# Side-chain changes in a minibinder against a DUF2383 protein

The target was a DUF2383 domain-containing protein from unclassified Acidobacteriota. Its binding site was a helical surface where charged and polar side chains lay among a few nonpolar ones.

Target sequence: MAERTEREVLQHLIEICRDGERGFRAAAEHVSQPELQTLFKHLAVQRKRFADDLVPHLQRMGANPDDGSGAATLHRGWIHLKAAVPGSHDHAIVTEAKRGEHAALDTYKDALNGMLPPTVSDLVETQCDAIEAATERIRTIDMGYA

The starting design, a helical minibinder of 67 residues: SPLSKKLEEAAAKAIKLAKELKKNGKMTKEIKKMFLKYISAFIDLKEDDDEELEKQIDELFDILLSN

Predicted structure:
């Protein structure tokens, strides 16, 4: 019972990070400002690493995030980047990134308050801190638009 | 790996220089653009498992974006 819930929490964290990787990679391709391009490229790489660091812990619990159609693809906040004129949409892309990051933070904070395996809690907390820092960096650049 | 160590050494030097320029009020827009090029190169060359370089890139962003 508790182990199944812990697996589901880890699977959700892995999925949110993989969505973040895809979202930031797409955002980096659509923004025009060099600091945004560089930051979003960096965050995409970071989220790939976060997911990859969690996978072994899920595998030790007898699951694999790549198995079957049960691996849900989460496309929150990143859905509408396709038709933008570069540069004219940087603020809109940043707004979507902030919304996606707030969703990731909620997921991480829920995991830290819930059924997280003790062997991964320090790792998840460190990842959560990094996501919070990333959100602040994005907010700082966004404030520069005002 | 030998490449990772060289990149980490370069990033450490970049962090030290960025801190000095910021402290002395010499972090101009043109110098920020130079650091962004260094950061982009670090990202392109970073091995997937190089956590130290990843943290160094975070630190560089913090220096460039603060005040």
């Amino acid at each position: 019972m508790a182990e199944r819930t812990e697996r589901e929490v880890l699977q959700h964290l892995i999925e949110i990070c993989r969505d973040g990787e895809r979202g930031f990679r797409a955002a980096a391709e659509h923004v025009s400002q060099p600091e945004l391009q560089t930051l979003f490229k960096h965050l995409a790489v970071q989220r790939k690493r976060f997911a990859d660091d969690l996978v072994p812990h899920l595998q030790r619990m007898g699951a694999n995030p790549d198995d079957g159609s049960g691996a849900a693809t989460l496309h929150r906040g990143w859905i509408h980047l396709k038709a933008a004129v570069p540069g004219s949409h940087d603020h809109a892309i940043v707004t979507e990134a902030k919304r996606g990051e707030h969703a990731a933070l909620d997921t991480y904070k829920d995991a830290l308050n819930g059924m997280l395996p003790p062997t991964v809690s320090d790792l998840v907390e460190t990842q959560c801190d990094a996501i919070e820092a990333a959100t602040e960096r994005i907010r700082t650049i966004d404030m520069g638009y005002a | 790996s030998p490449l990772s160590k060289k990149l980490e050494e370069a990033a450490a030097k970049a962090i030290k220089l960025a801190k000095e320029l910021k402290k002395n009020g010499k972090m101009t827009k043109e110098i920020k653009k130079m650091f962004l090029k260094y950061i982009s190169a670090f990202i392109d060359l970073k091995e997937d498992d190089d956590e130290e370089l990843e943290k160094q890139i975070d630190e560089l962003f913090d220096i460039l974006l603060s005040n």

All structures and binding outcomes described here were predicted by computer rather than measured. Each mutant was made from the best design so far and compared with it.

## 1. S40D

In binder helix 2, S40 hydrogen-bonded to target K41 and was changed to aspartate. The predicted interface was likely worse than that of the starting design, so serine stayed. D40 formed a salt bridge with target K41, but binder L65 lost its packing against target R137 and I141. The new charge pair may have shifted the binder at the expense of contacts elsewhere.

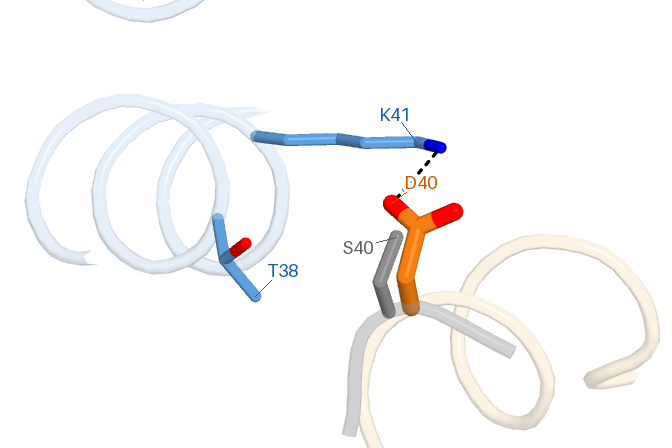
S40D beside target T38 and K41, with the old side chain gray, the new one orange and target residues blue. Here and below, any dashes link polar atoms that lie close in one sampled model; a bond that most other predictions lack is treated as absent in the text.

## 2. D62I

Isoleucine replaced D62 of binder helix 3, the salt-bridge partner of target R137. The computed verdict was a severely impaired binder, and the change was dropped. The mutant could not be placed reliably on the target. Isoleucine cannot balance an arginine's charge, which suggested that this pairing helped anchor the helix.

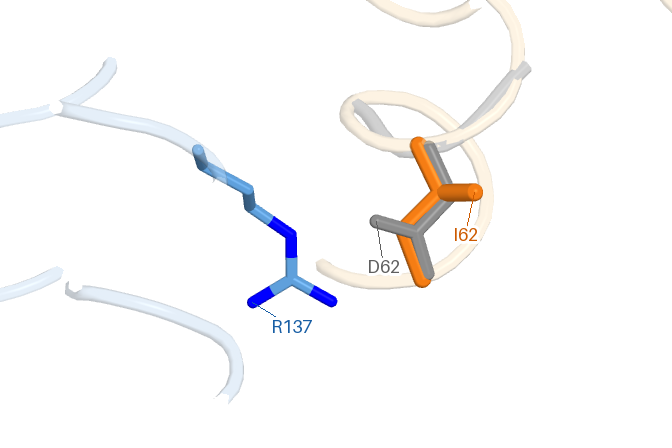
D62I laid onto the earlier design's pose, beside target R137.

## 3. L36T

Binder L36, which rested against target E35 and T38 from helix 2, became threonine. Predicted binding strength seemed far lower than for the starting design, and leucine was retained. No convincing bound arrangement emerged. Shorter and more polar, threonine probably could not cover the carbon atoms of those target side chains as leucine had.

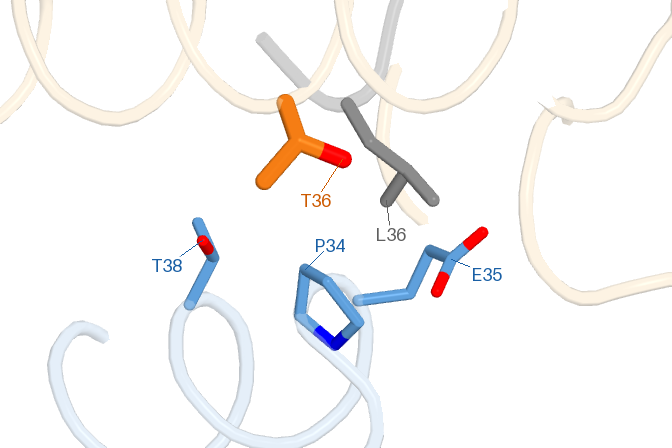
L36T with target P34, E35 and T38.

## 4. S40N

Binder S40, with its hydrogen bond to target K41, was changed to asparagine. According to the prediction, this made the binder better at holding the target, and the mutant became the best design so far. N40 kept the bond to target K41 while also hydrogen-bonding to and packing against target T38. Its longer, neutral amide apparently bridged these neighbors without the charge that aspartate had introduced.

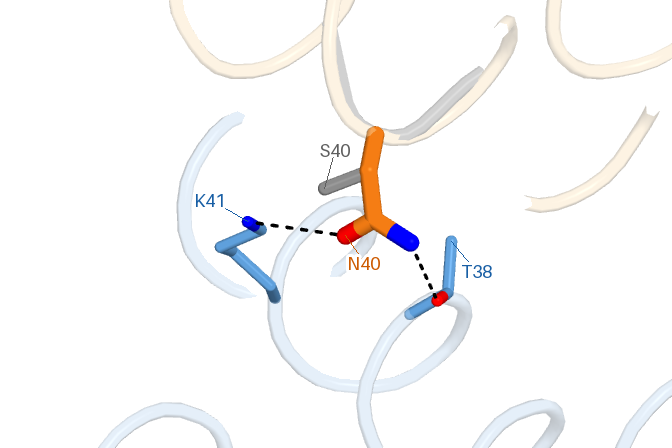
S40N with target T38 and K41.

## 5. I43Y

Tyrosine replaced I43, which lay against target K41 and H42 from binder helix 2. Put simply, the mutant was expected to stick far less tightly, and it was discarded. Its position on the target was uncertain. The aromatic ring was plausibly too bulky for the space between the helices.

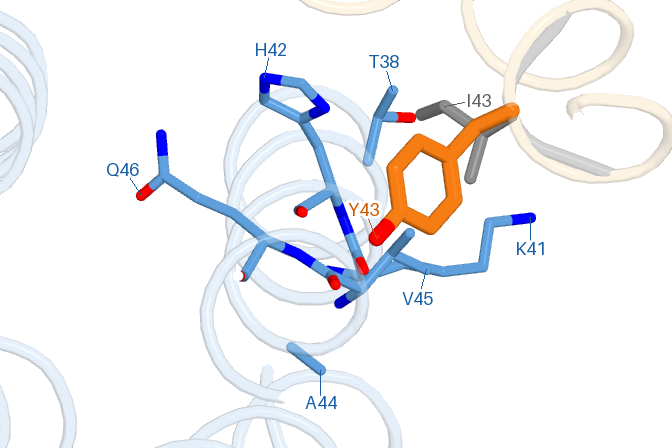
I43Y laid onto the earlier design's pose, near target K41, H42 and V45.

## 6. K46W

K46, in a binder loop, only grazed target V45 and was changed to tryptophan. The modelled interface was likely far worse than that of the best design so far, so lysine stayed. No dependable complex was found. Losing so slight a contact did not explain the result, although a large ring might have crowded the interface or distorted the loop.

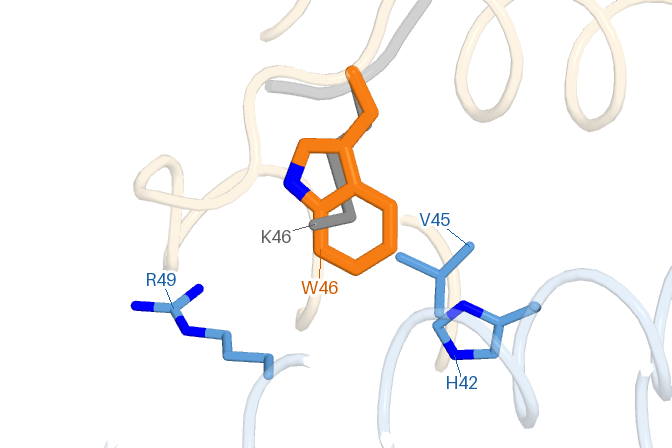
K46W near target H42, V45 and R49.

## 7. E54M

In binder helix 3, E54 touched target Q46 and formed a salt bridge with target R49. It became methionine. The computed verdict was an improved binder, and E54M was carried forward alongside S40N.

M54 packed against target H42, V45 and Q46, while binder D48 gained a backbone hydrogen bond with target R49. A flexible, nonpolar chain can mold itself to such a patch, and covering it probably outweighed the lost salt bridge.

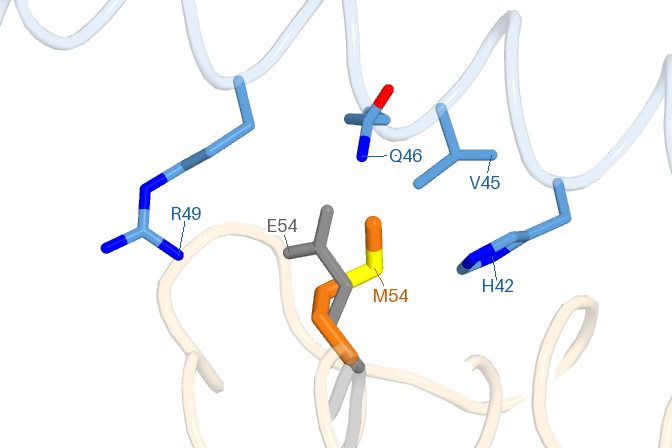
E54M among target H42, V45, Q46 and R49.

## 8. N40S

Binder N40, which hydrogen-bonded to target T38 and K41 and leaned on the former, was returned to serine. Predicted binding strength seemed lower than for the best design so far, so asparagine remained. S40 kept only the bond to target K41. This reversal suggested that reaching target T38 still mattered with M54 present in the binder.

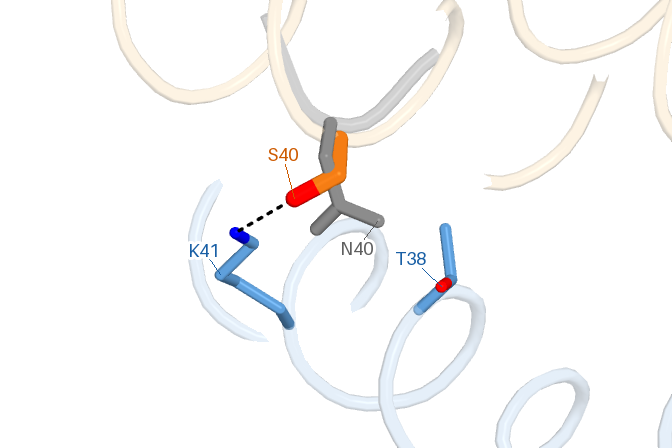
N40S beside target T38 and K41.

## 9. I57T

Threonine replaced I57, which packed against target H42 from binder helix 3. According to the prediction, the binder became much worse at holding the target, and the change was rejected. No binding position could be assigned confidently. Both side chains branch near the backbone, so the likely cause was lost bulk or added polarity beside the histidine ring.

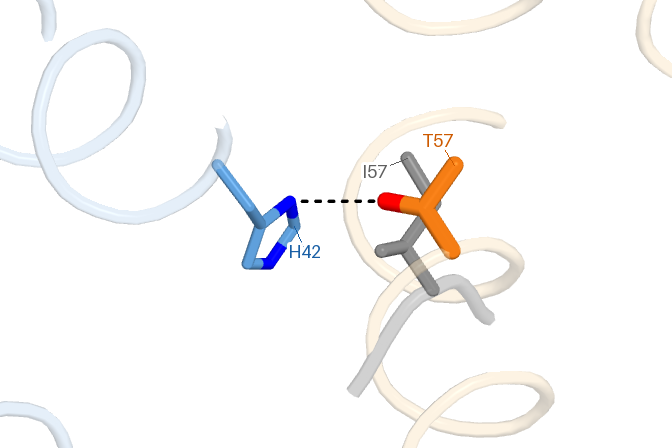
I57T beside target H42.

## 10. M54S

Binder M54, spread across target H42, V45 and Q46, was shortened to serine. In plain terms, the mutant was predicted to stick far less tightly, and methionine was kept. S54 merely brushed target H42. Serine supplied neither methionine's packing nor glutamate's salt bridge, implying that removal of charge alone did not explain the benefit of E54M.

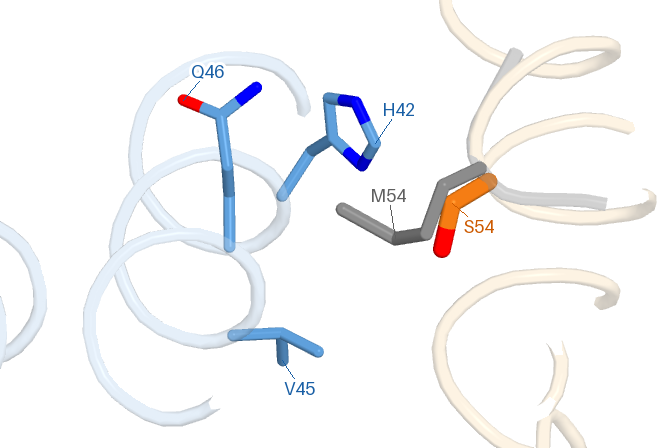
M54S with target H42, V45 and Q46.

## 11. F61K

F61 of binder helix 3 sat against target T38, L39 and H42 and was changed to lysine. The predicted interface was likely much poorer than that of the best design so far, and the mutant was set aside. It had no reliable placement. Lysine would probably have buried a charge against the target's leucine, and nearby target R137 might have repelled it.

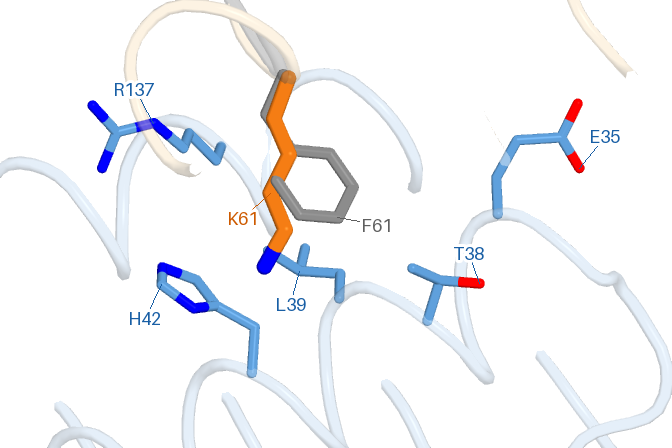
F61K laid onto the earlier design's pose, near target T38, L39, H42 and R137.

## 12. L65E

Near the end of binder helix 3, L65 contacted target R137 and I141. It became glutamate. The computed verdict was a badly impaired binder, so leucine stayed. The bound arrangement was left unresolved. Although glutamate can pair with arginine, this position apparently needed nonpolar contact with the target's isoleucine and the arginine's carbon chain.

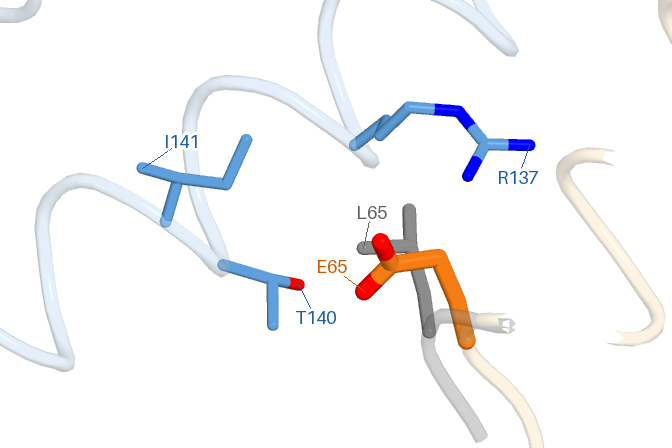
L65E with target R137, T140 and I141.

## 13. F61A

Binder F61, whose ring covered target T38, L39 and H42, was trimmed to alanine. Predicted binding strength seemed far below that of the best design so far, and the change was dropped. No trustworthy complex emerged. Because alanine added no charge, losing nonpolar bulk here appeared sufficient to undermine the interface.

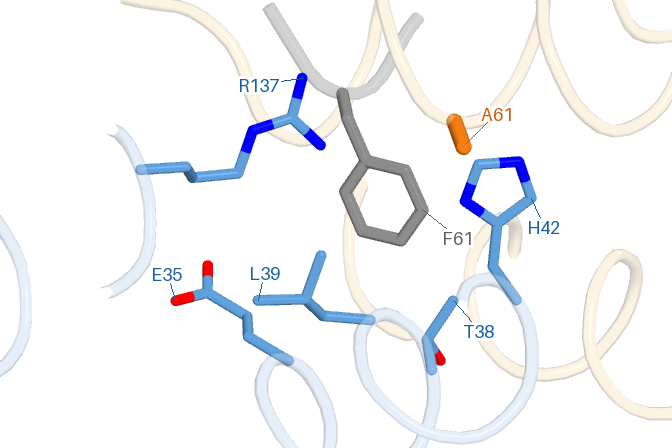
F61A near target T38, L39 and H42.

## 14. I43T

Threonine replaced binder I43, the packing partner of target K41 and H42. The prediction had this mutant holding the target less well, so isoleucine was retained. T43 still touched target K41 but no longer packed on target H42. Together with the tyrosine result, this pointed to a medium-sized nonpolar side chain as the best fit.

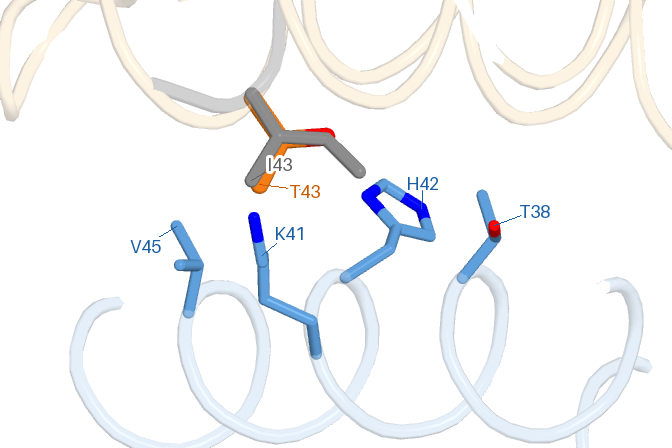
I43T with target T38, K41, H42 and V45.

## 15. D44L

D44 of binder helix 2 formed a salt bridge with target K41 and was changed to leucine. Put simply, the binder was expected to cling far less tightly, and aspartate stayed. The mutant could not be positioned with confidence. Leucine presumably left the target's lysine without a countercharge, a role that neutral N40 on the binder could not fill.

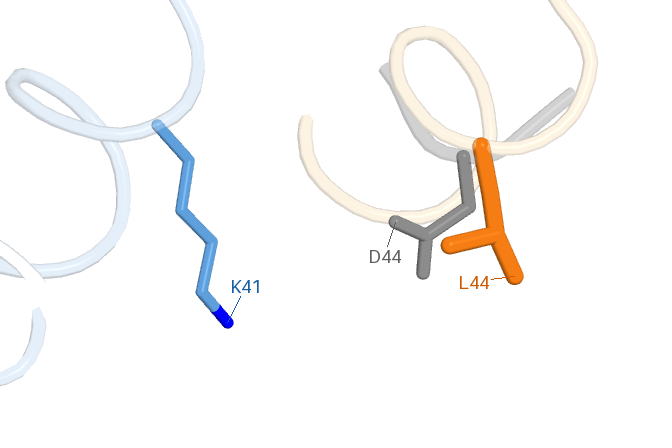
D44L beside target K41.

## 16. L3F and F61L

L3 in binder helix 1, which had no stable target contact, became phenylalanine. Binder F61, against target T38, L39 and H42, became leucine. The predicted interface was likely better than that of the best design so far, and both changes were carried forward.

F3 made no lasting contact, and L61 kept its predecessor's partners. Binder L65 gained target E35 and L39 but left target I141. Binder N40 lost its hydrogen bond to target K41, and binder D58 stopped packing on target R137. Leucine, smaller yet still nonpolar, may have let helix 3 settle differently, but neither change was tested alone, so neither could be credited.

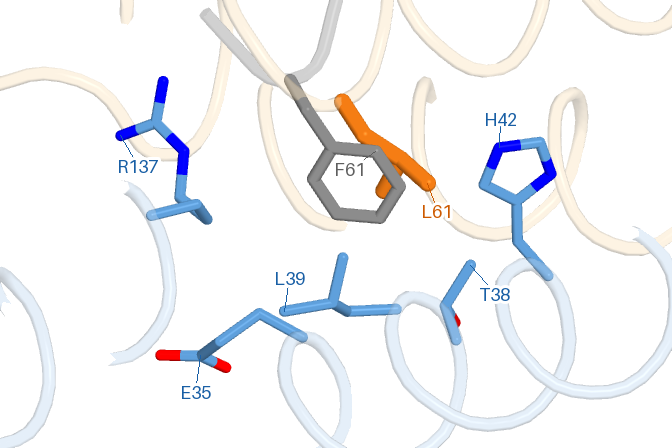
F61L among target E35, T38, L39, H42 and R137.

## 17. K33M and K55N

K33 in binder helix 2 became methionine, and K55 in helix 3 became asparagine. Neither lysine had consistently touched the target. The computed verdict was a roughly equivalent binder, and the pair was not adopted.

M33 reached target P34, while N55 remained without a steady partner. Binder K32 gained contact with target E35, and binder M54 exchanged target H42 for R49. These shifts may have been minor or offset one another.

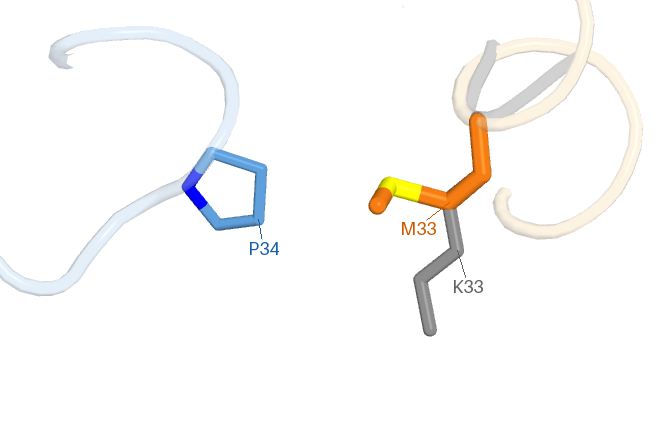
K33M beside target P34.

## 18. Y38K

Y38 of binder helix 2, which made no persistent target contact, became lysine. Predicted binding strength seemed far lower than for the best design so far, and tyrosine was kept. No credible bound structure resulted. Interface contacts did not explain this loss; the tyrosine may have supported the binder's own fold.

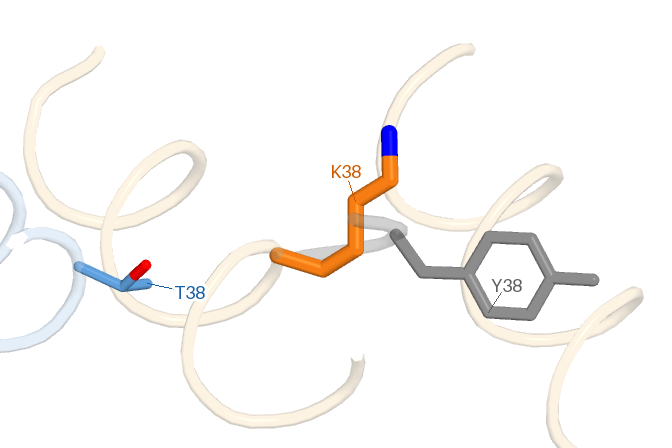
Binder change Y38K laid onto the earlier design's pose, near target T38.

## What this target wanted from a binder

The best design overall was mutant 16, carrying L3F, S40N, E54M and F61L. It was predicted to bind far better than the starting design, with a confidently modelled interface.

Final sequence: SPFSKKLEEAAAKAIKLAKELKKNGKMTKEIKKMFLKYINAFIDLKEDDDEELMKQIDELLDILLSN

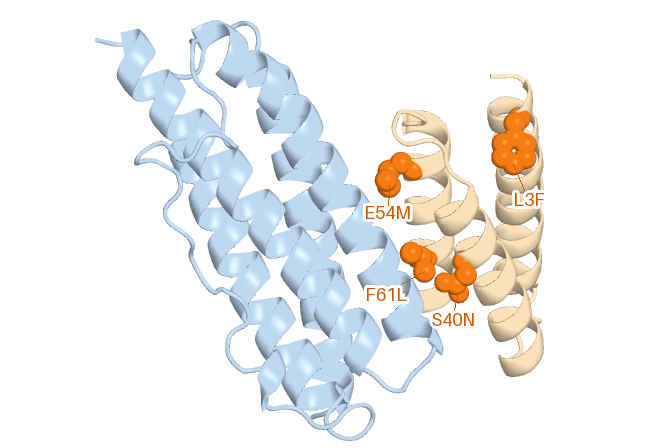
The final complex, with the target pale blue, the binder pale orange and side chains that differ from the start as orange spheres.

The predictions favored a nonpolar face on binder helices 2 and 3, built around target T38, L39 and H42. On the binder, this meant leucines at 36 and 65, isoleucines at 43 and 57, a long methionine at 54, and a substantial nonpolar residue at 61, where leucine accompanied F3 in the best design.

Polar partners completed the favored interface. Binder D44 and D62 paired with target K41 and R137, respectively, and a neutral amide at binder position 40 reached target T38. Binder I39, D48, E51 and D58 also made contacts but were never varied.

The predictions disfavored small, polar or charged replacements at the binder's packing positions, large rings at 43 or 46, aspartate at 40, nonpolar replacements for the acids at 44 and 62, and lysine in place of its Y38.